Q: What is the target, and where does the binder sit?

A: It is a transcriptional repressor from Pseudomonadota. The site spans helices and neighboring loops, mixing arginines with aromatic and other nonpolar side chains.

Q: Here is the target sequence: MFNKFCIAAEDMIRHLGGRATAGRIGILATLMAEQQAVTHREIEQRLPQSLQLDRVTLYRTLEWLVAKSLIHKITSDDRVWRYHANLEPHLHQHAHFKCTGCAQVICLDNLSIERNWSLPAGYRFQEIELTVKGLCANCC

And here is the starting design, a 91-residue minibinder: NNREPETEFLEIDAAEVRRALRGVPLSDSAEMLRRAAQLVIDYFRERGLTARIEESDVRVSDEEIEIVVFADVRDGRGNVDTYFVTMKLPR

Modelled complex:
């Protein structure tokens, strides 16, 4: 199972012309295997032990993956950043649900924003981020 | 009451970072890191918290200077949280 994610992660990195280091592959594969957006601490705990990345290297690798749109960073009012794999980076759209009861965050891959708007002249589009807040099924 | 540690992210304002690094040559990474560590310690001290620096790194690129600091931050009740503190200066 994890090997399949590693193969896919390597392909995604190489498709963008990036150097497919073990850290980049391992972190992306770990995130691809997750159903929920995961915190920096959770990534530390779930990485393969063979990687043995220090915290600074983990941070810098996450920043690179975000910059290449291979993962998405979710910021929220609790100062805890969460990450998830961006399986369709060409869409440049990131929708998430945050449960106000338990704070879990999931991706809303099937939610899309209508494209009937435009930016002011001279502005350049990069991405759209949307957060839906409510109660998950367990907290209802 | 102790709670589970959590990692929190914080970016220190560039004006504070520039003041802390005043006079430090770009070639002197060790001094930049010492000044950044002290800035982080002072930042939390002003807020009633005690920071212990765990890891740090500086990266100088054509576009910016970036310093990152991992600190374990303790309140007066024994709670400890890890902070990722970022400090960025445009070049």
């Amino acid at each position: 199972m994890f090997n399949k994610f590693c193969i896919a992660a390597e392909d995604m990195i190489r498709h963008l012309g990036g150097r497919a280091t073990a850290g980049r592959i391992g972190i992306l594969a770990t995130l691809m295997a997750e159903q929920q957006a995961v915190t920096h601490r959770e990534i530390e705990q779930r990485l393969p032990q063979s990687l043995q990345l220090d915290r600074v290297t983990l941070y810098r690798t996450l920043e690179w993956l975000v910059a290449k749109s291979l993962i998405h960073k979710i910021t929220s009012d609790d100062r805890v950043w969460r990450y998830h794999a961006n399986l369709e980076p060409h869409l440049h759209q990131h929708a998430h649900f945050k449960c106000t009861g338990c704070a879990q965050v999931i991706c809303l891959d099937n939610l899309s924003i209508e494209r009937n708007w435009s930016l002011p002249a001279g502005y350049r589009f990069q991405e759209i981020e949307l957060t839906v807040k409510g109660l998950c099924a367990n907290c209802c | 009451n102790n709670r589970e540690p959590e990692t929190e992210f914080l970016e220190i304002d560039a004006a504070e970072v520039r003041r802390a690094l005043r006079g430090v040559p770009l070639s002197d990474s060790a001094e930049m890191l010492r000044r950044a560590a002290q800035l982080v310690i002072d930042y939390f001290r002003e807020r009633g918290l005690t920071a212990r620096i765990e890891e740090s790194d500086v990266r100088v690129s054509d576009e910016e200077i970036e310093i990152v600091v991992f600190a374990d931050v303790r309140d007066g009740r024994g709670n400890v949280d890890t902070y990722f503190v970022t400090m960025k200066l445009p070049r």

How should I read the comparisons?

A: Every structure, gain, loss and tie is computed rather than measured. Each design is compared with the template, the best design so far. Mutations are always in the binder.

Q: Glu66 to Asp comes with Thr86 to Val. Glu66 hydrogen-bonds to target Tyr59 and pairs with Arg60 near Glu63; Thr86 grazes Tyr59. Does this design bind worse than the start?

A: No, it is predicted to bind better, and becomes the template. Asp66 keeps the salt bridge and trades the Tyr59 bond for a backbone hydrogen bond with Arg60. Val86 brushes target Tyr59 and Trp81. Either mutation could be responsible.

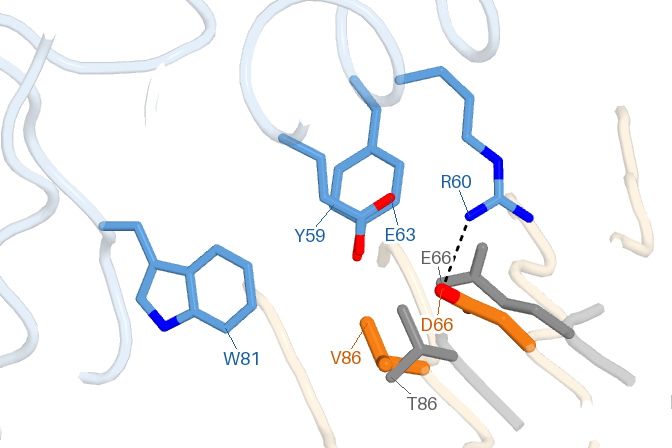
Glu66 to Asp and Thr86 to Val, old side chains gray and new orange, with target Tyr59, Arg60, Glu63 and Trp81 in blue. Only one of the repeated predictions is pictured each time, with dashes for its possible hydrogen bonds; a bond that most other predictions lack is treated as absent in the text.

Q: Binder Tyr83, on strand 4, lightly touches target Arg79. With Tyr83 to Arg, is binding increased, decreased or unchanged?

A: Essentially unchanged in the prediction, so the template stays. Arg83 puts like charge near Arg79, perhaps tolerated because this position is peripheral.

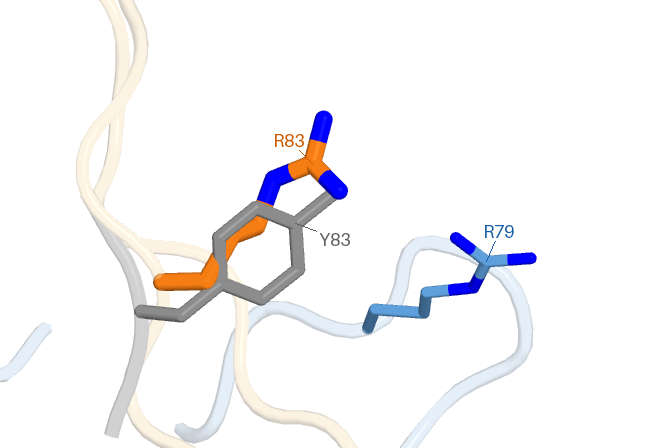
Binder Tyr83 to Arg, beside target Arg79.

Q: Glu6, on strand 1, rests against target Val80. Does Glu6 to Thr leave less affinity than the template has?

A: No, predicted affinity is about the same. Thr6 has no lasting target contact, suggesting that touching Val80 here adds little.

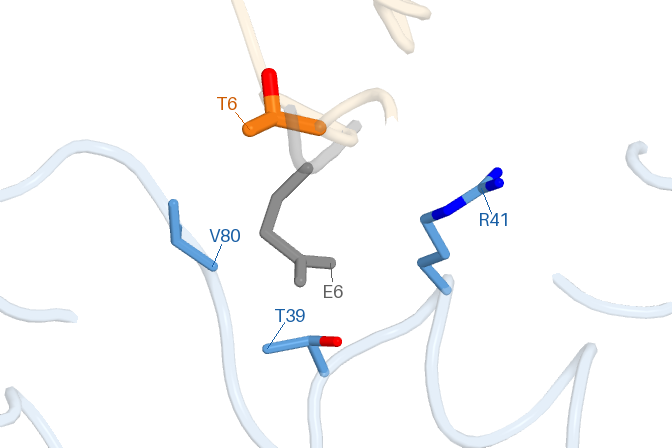
Glu6 to Thr, with target Thr39, Arg41 and Val80.

Q: Ile67 skims target Arg60, and Val86 skims Tyr59 and Trp81. Would you expect Ile67 to Tyr with Val86 to Phe to help?

A: No, modelled engagement seems unaffected, and neither is kept. Phe86 packs against Trp81, while Tyr67 still hardly reaches Arg60. The added aromatic bulk apparently brings no net benefit.

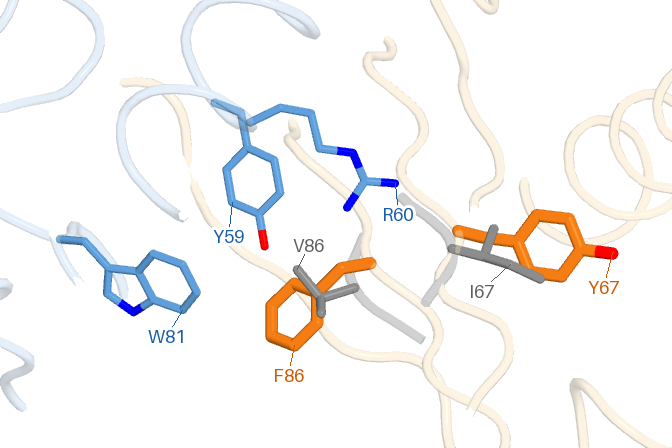
Ile67 to Tyr and Val86 to Phe, with target Tyr59, Arg60 and Trp81.

Q: Glu6 lies against target Val80, and Glu8 forms a salt bridge with Arg79. What would you expect Glu6 to Lys plus Glu8 to Asp to do to binding?

A: Probably weaken it, the prediction says. Lys6 makes no stable contact, and Asp8 only grazes Arg79. The lost salt bridge may matter, but its effect cannot be separated from the charge reversal at position 6.

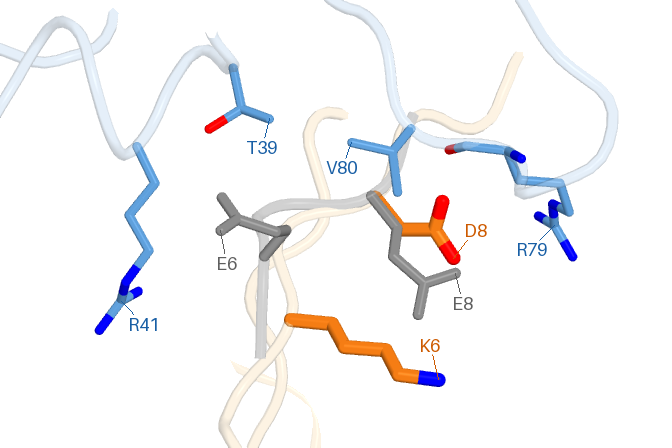
Glu6 to Lys and Glu8 to Asp, with target Arg41, Arg79 and Val80.

Q: Val68, on strand 3, sits against target Tyr59. Is the Val68 to Met design worse at binding?

A: Yes, it is predicted to be worse. Met68 reaches target Val56 and Arg60 as well, but binder Glu55 loses its hydrogen bond to the Val56 backbone. The longer side chain may crowd this patch.

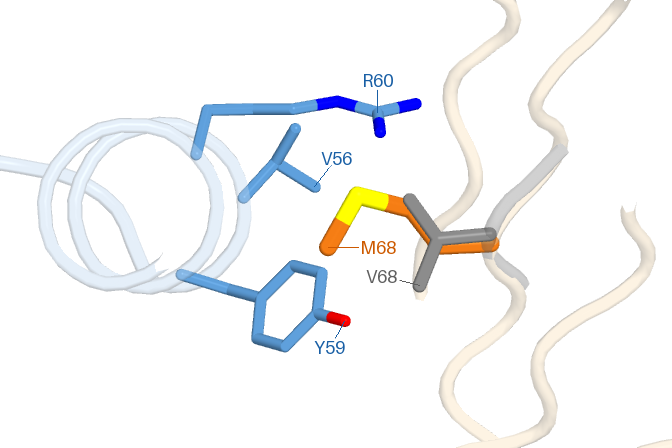
Val68 to Met, with target Val56, Tyr59 and Arg60.

Q: Glu4, in a loop, pairs with target Arg41. Phe9 nestles against target His40, Tyr59 and Trp81, and bonds backbone to backbone with Arg79. How would you classify binding after Glu4 to Arg and Phe9 to Leu?

A: Decreased, as computed. Arg4 has no steady partner, Leu9 keeps only Trp81, and binder Phe84 loses His40. The missing salt bridge and aromatic packing could both contribute.

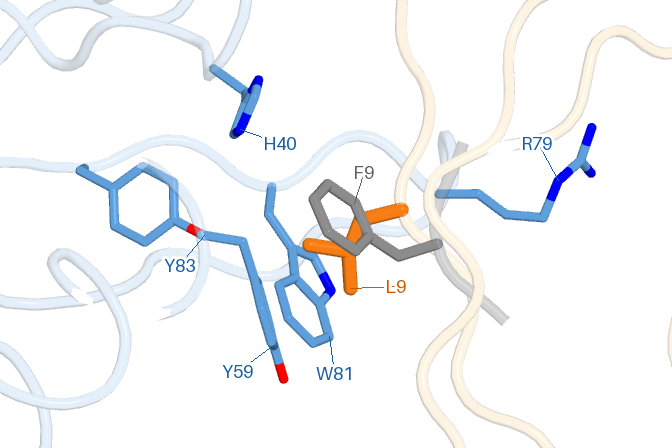
Phe9 to Leu, with target His40, Tyr59, Arg79 and Trp81.

Q: Asp57, on strand 2, touches target Val56 and holds Arg60 through a salt bridge and a backbone hydrogen bond. Does the Asp57 to Phe design retain less affinity?

A: Yes, far less is predicted. The binder cannot be placed reliably, so its new contacts are unknown. A bulky, uncharged ring is plausibly a poor substitute for a small acid facing arginine.

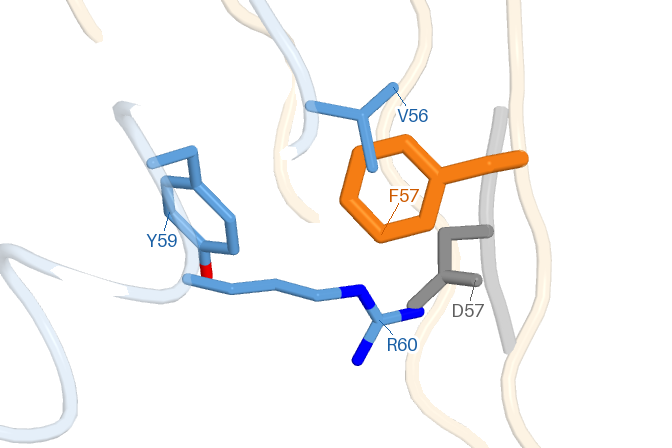
Asp57 to Phe, with target Val56, Tyr59 and Arg60.

Q: Phe70, on strand 3, leans on target Arg55. Should Phe70 to Val help the binder engage?

A: Yes, it is predicted to help greatly, and this becomes the template. Val70 still meets Arg55, while binder Thr7, Glu11 and Glu54 gain packing against target His40, Trp81 and Arg55, respectively. Removing the ring may let the whole sheet settle more snugly.

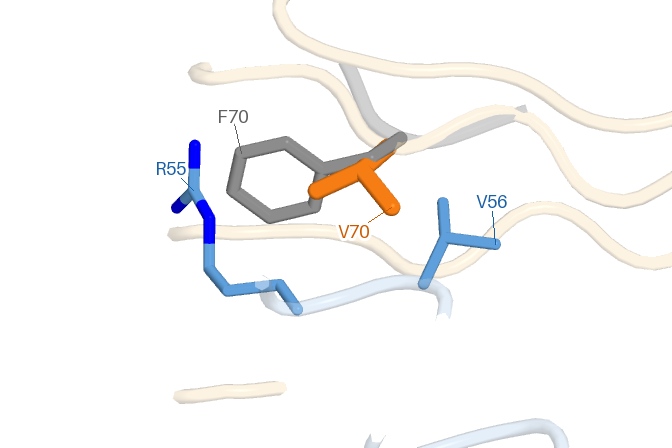
Phe70 to Val, with target Arg55 and Val56.

Q: Phe9 still contacts target His40, Tyr59, Trp81 and the Arg79 backbone. What, if anything, should Phe9 to Ile do to binding?

A: The expectation is weaker binding. Ile9 holds only Trp81. Being hydrophobic seems insufficient here without the reach of the ring.

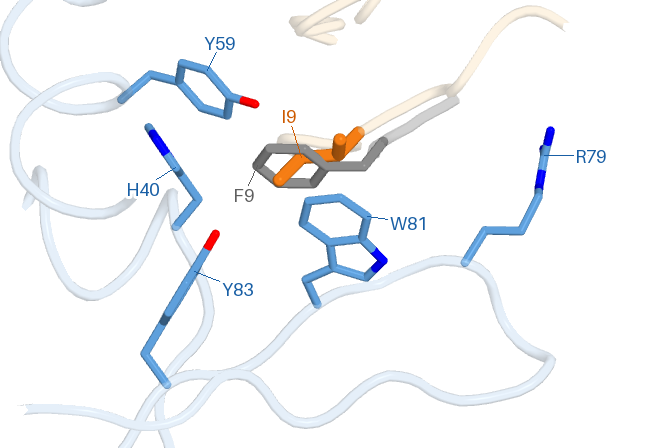
Phe9 to Ile, with target His40, Tyr59, Arg79 and Trp81.

Q: Starting from those same contacts, does Phe9 to Ser bind worse than the template?

A: Yes, far worse in the prediction. Ser9 keeps the backbone bond to target Arg79, and both touches and hydrogen-bonds to Trp81. That apparently cannot replace the packing against His40 and Tyr59.

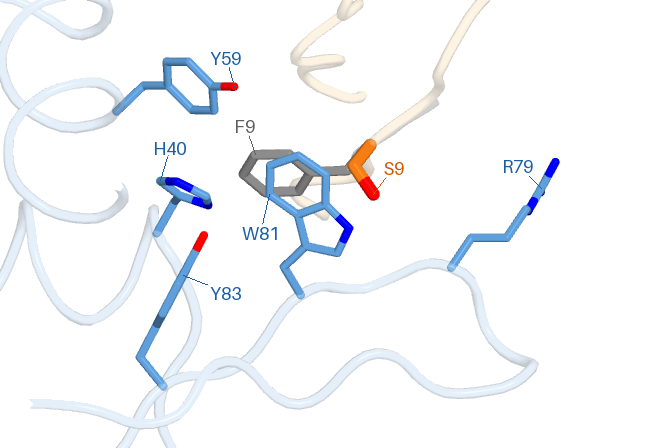
Phe9 to Ser, with target His40, Tyr59, Arg79 and Trp81.

Q: Glu55, on strand 2, lies against target Asp54, Arg55 and Val56. It shares the charge of Asp54, but forms a salt bridge with Arg55 and hydrogen-bonds to the Arg55 and Val56 backbone. Does Glu55 to Val increase binding, decrease it or leave it unchanged?

A: Predicted binding decreases. Val55 retains only packing against Val56. Losing the polar network probably costs more than relieving the repulsion saves.

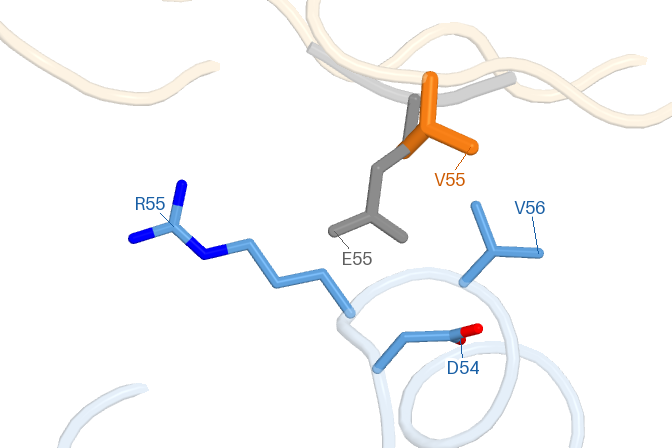
Glu55 to Val, with target Asp54, Arg55 and Val56.

Q: Asp66 has a salt bridge and a backbone hydrogen bond with target Arg60, close to Glu63. Is less affinity left after Asp66 to Ala?

A: Yes, computed affinity is lower. Ala66 keeps just the backbone bond, suggesting that an acid is worthwhile here despite the nearby negative charge.

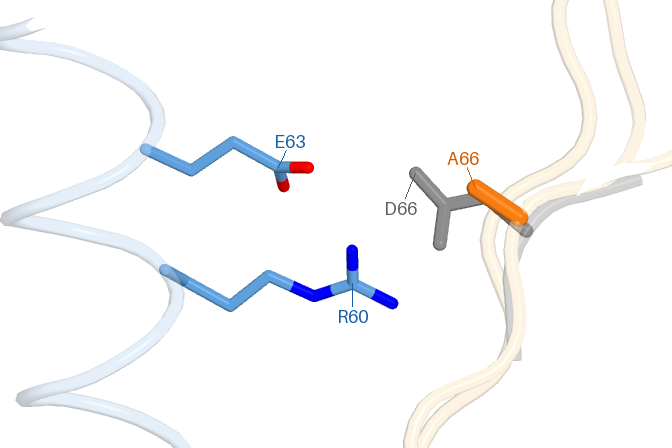
Asp66 to Ala, with target Arg60 and Glu63.

Q: Glu8 now only brushes target Asp78, Arg79 and Val80, while Val86 rests on Tyr59. Would Glu8 to Tyr with Val86 to Leu help?

A: Yes, the pair is expected to help, and both enter the template. Tyr8 packs against Arg79 and Val80, and Leu86 spans target Tyr59 and Trp81, though binder Glu11 loses Trp81. Fuller packing is the likely reason, with neither mutation's share isolated.

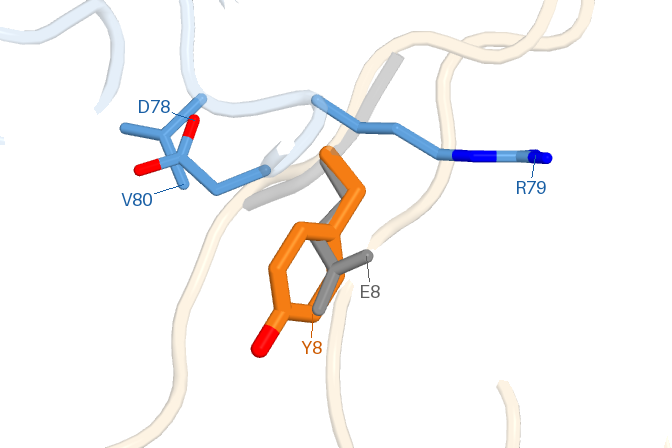
Glu8 to Tyr, with target Asp78, Arg79 and Val80.

Q: Binder Glu54 lies alongside target Arg55. What would Glu54 to Tyr do to binding strength?

A: Probably nothing, going by the prediction. Tyr54 also packs there, and binder Glu55 loses its salt bridge to Arg55 without an evident net cost.

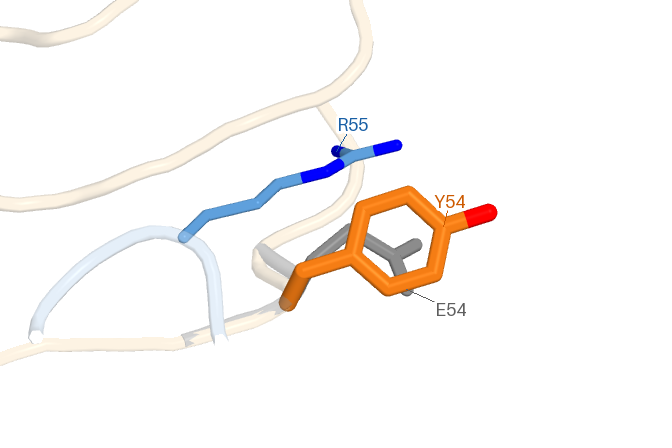
Glu54 to Tyr, beside target Arg55.

Q: Val58 grazes target Arg60, and Phe84, on strand 4, covers His40, Arg55 and Tyr59. Is the design with Val58 to Leu and Phe84 to Val worse?

A: No, its modelled binding is about equivalent. Leu58 has no persistent contact and Val84 keeps only Tyr59. New packing, binder Val70 on target Val56 and binder Thr82 on Arg55, may compensate.

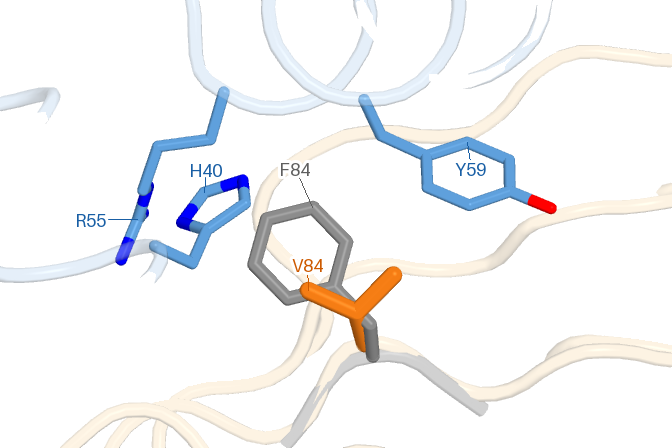
Phe84 to Val, with target His40, Arg55 and Tyr59.

Q: Thr7 touches target His40 and hydrogen-bonds to Arg41. How would you classify the effect of Thr7 to Ser?

A: Predicted binding is roughly unchanged. Ser7 makes only glancing contacts, so those of threonine may be dispensable, or offset by new packing from binder Glu11 and Thr82.

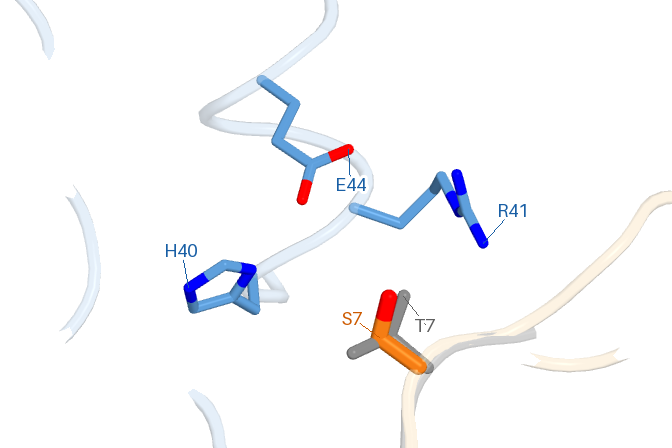
Thr7 to Ser, with target His40, Arg41 and Glu44.

Q: Thr82 hydrogen-bonds to target Arg55, and Leu86 meets Tyr59 and Trp81. Does Thr82 to Glu with Leu86 to Val retain less affinity?

A: No, about the same is predicted, and the template stands. Glu82 gains a salt bridge with Arg55 but approaches target Glu44, while Val86 loses Trp81. Gains and losses may cancel.

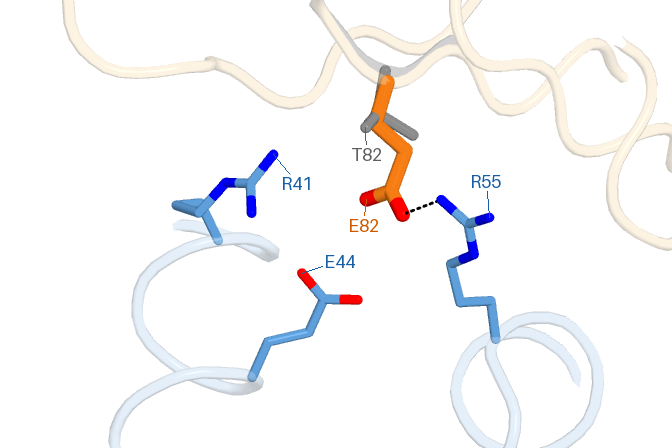
Thr82 to Glu, with target Arg41, Glu44 and Arg55.

Q: Glu55 has its polar network with target Arg55 and Val56, and Val68 sits against Val56 and Tyr59. Would you expect Glu55 to His with Val68 to Tyr to help?

A: No, they are predicted to hinder engagement severely. His55 keeps only Val56 packing, Tyr68 meets target Arg60 instead, and binder Asp66 loses its backbone bond to Arg60. Lost polar bonds and crowding probably combine.

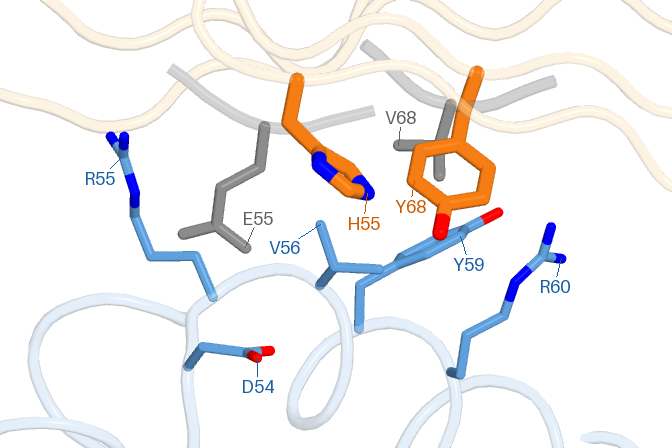
Glu55 to His and Val68 to Tyr, with target Asp54, Arg55, Val56, Tyr59 and Arg60.

Q: Which design comes out best overall?

A: The one carrying Glu8 to Tyr, Glu66 to Asp, Phe70 to Val and Thr86 to Leu, the last by way of valine. It is predicted to bind far better than the start, with a confidently modelled interface.

Its sequence is: NNREPETYFLEIDAAEVRRALRGVPLSDSAEMLRRAAQLVIDYFRERGLTARIEESDVRVSDEEIDIVVVADVRDGRGNVDTYFVLMKLPR

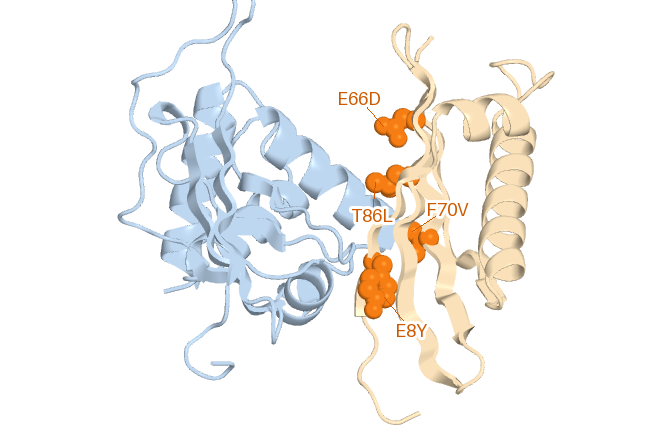
The final complex, target pale blue and binder pale orange, with side chains that differ from the start as orange spheres.

Q: What does this target want from a binder?

A: The predictions favor an aromatic anchor supported by well-placed acids. Binder Phe9 bridges target His40, Tyr59 and Trp81. Binder Glu55 grips the target backbone at Arg55 and Val56, while binder Asp57 and Asp66 pair with target Arg60.

Around these, they favor compact valines at binder positions 68 and 70, and Tyr8 together with Leu86 for broader packing. Binder positions 6, 7, 54 and 83 each tolerate a substitution without benefit. What they disfavor is replacing the ring at 9 with an aliphatic or small polar side chain, removing the acids at 55, 57 or 66, and placing bulky residues at 68 or 70.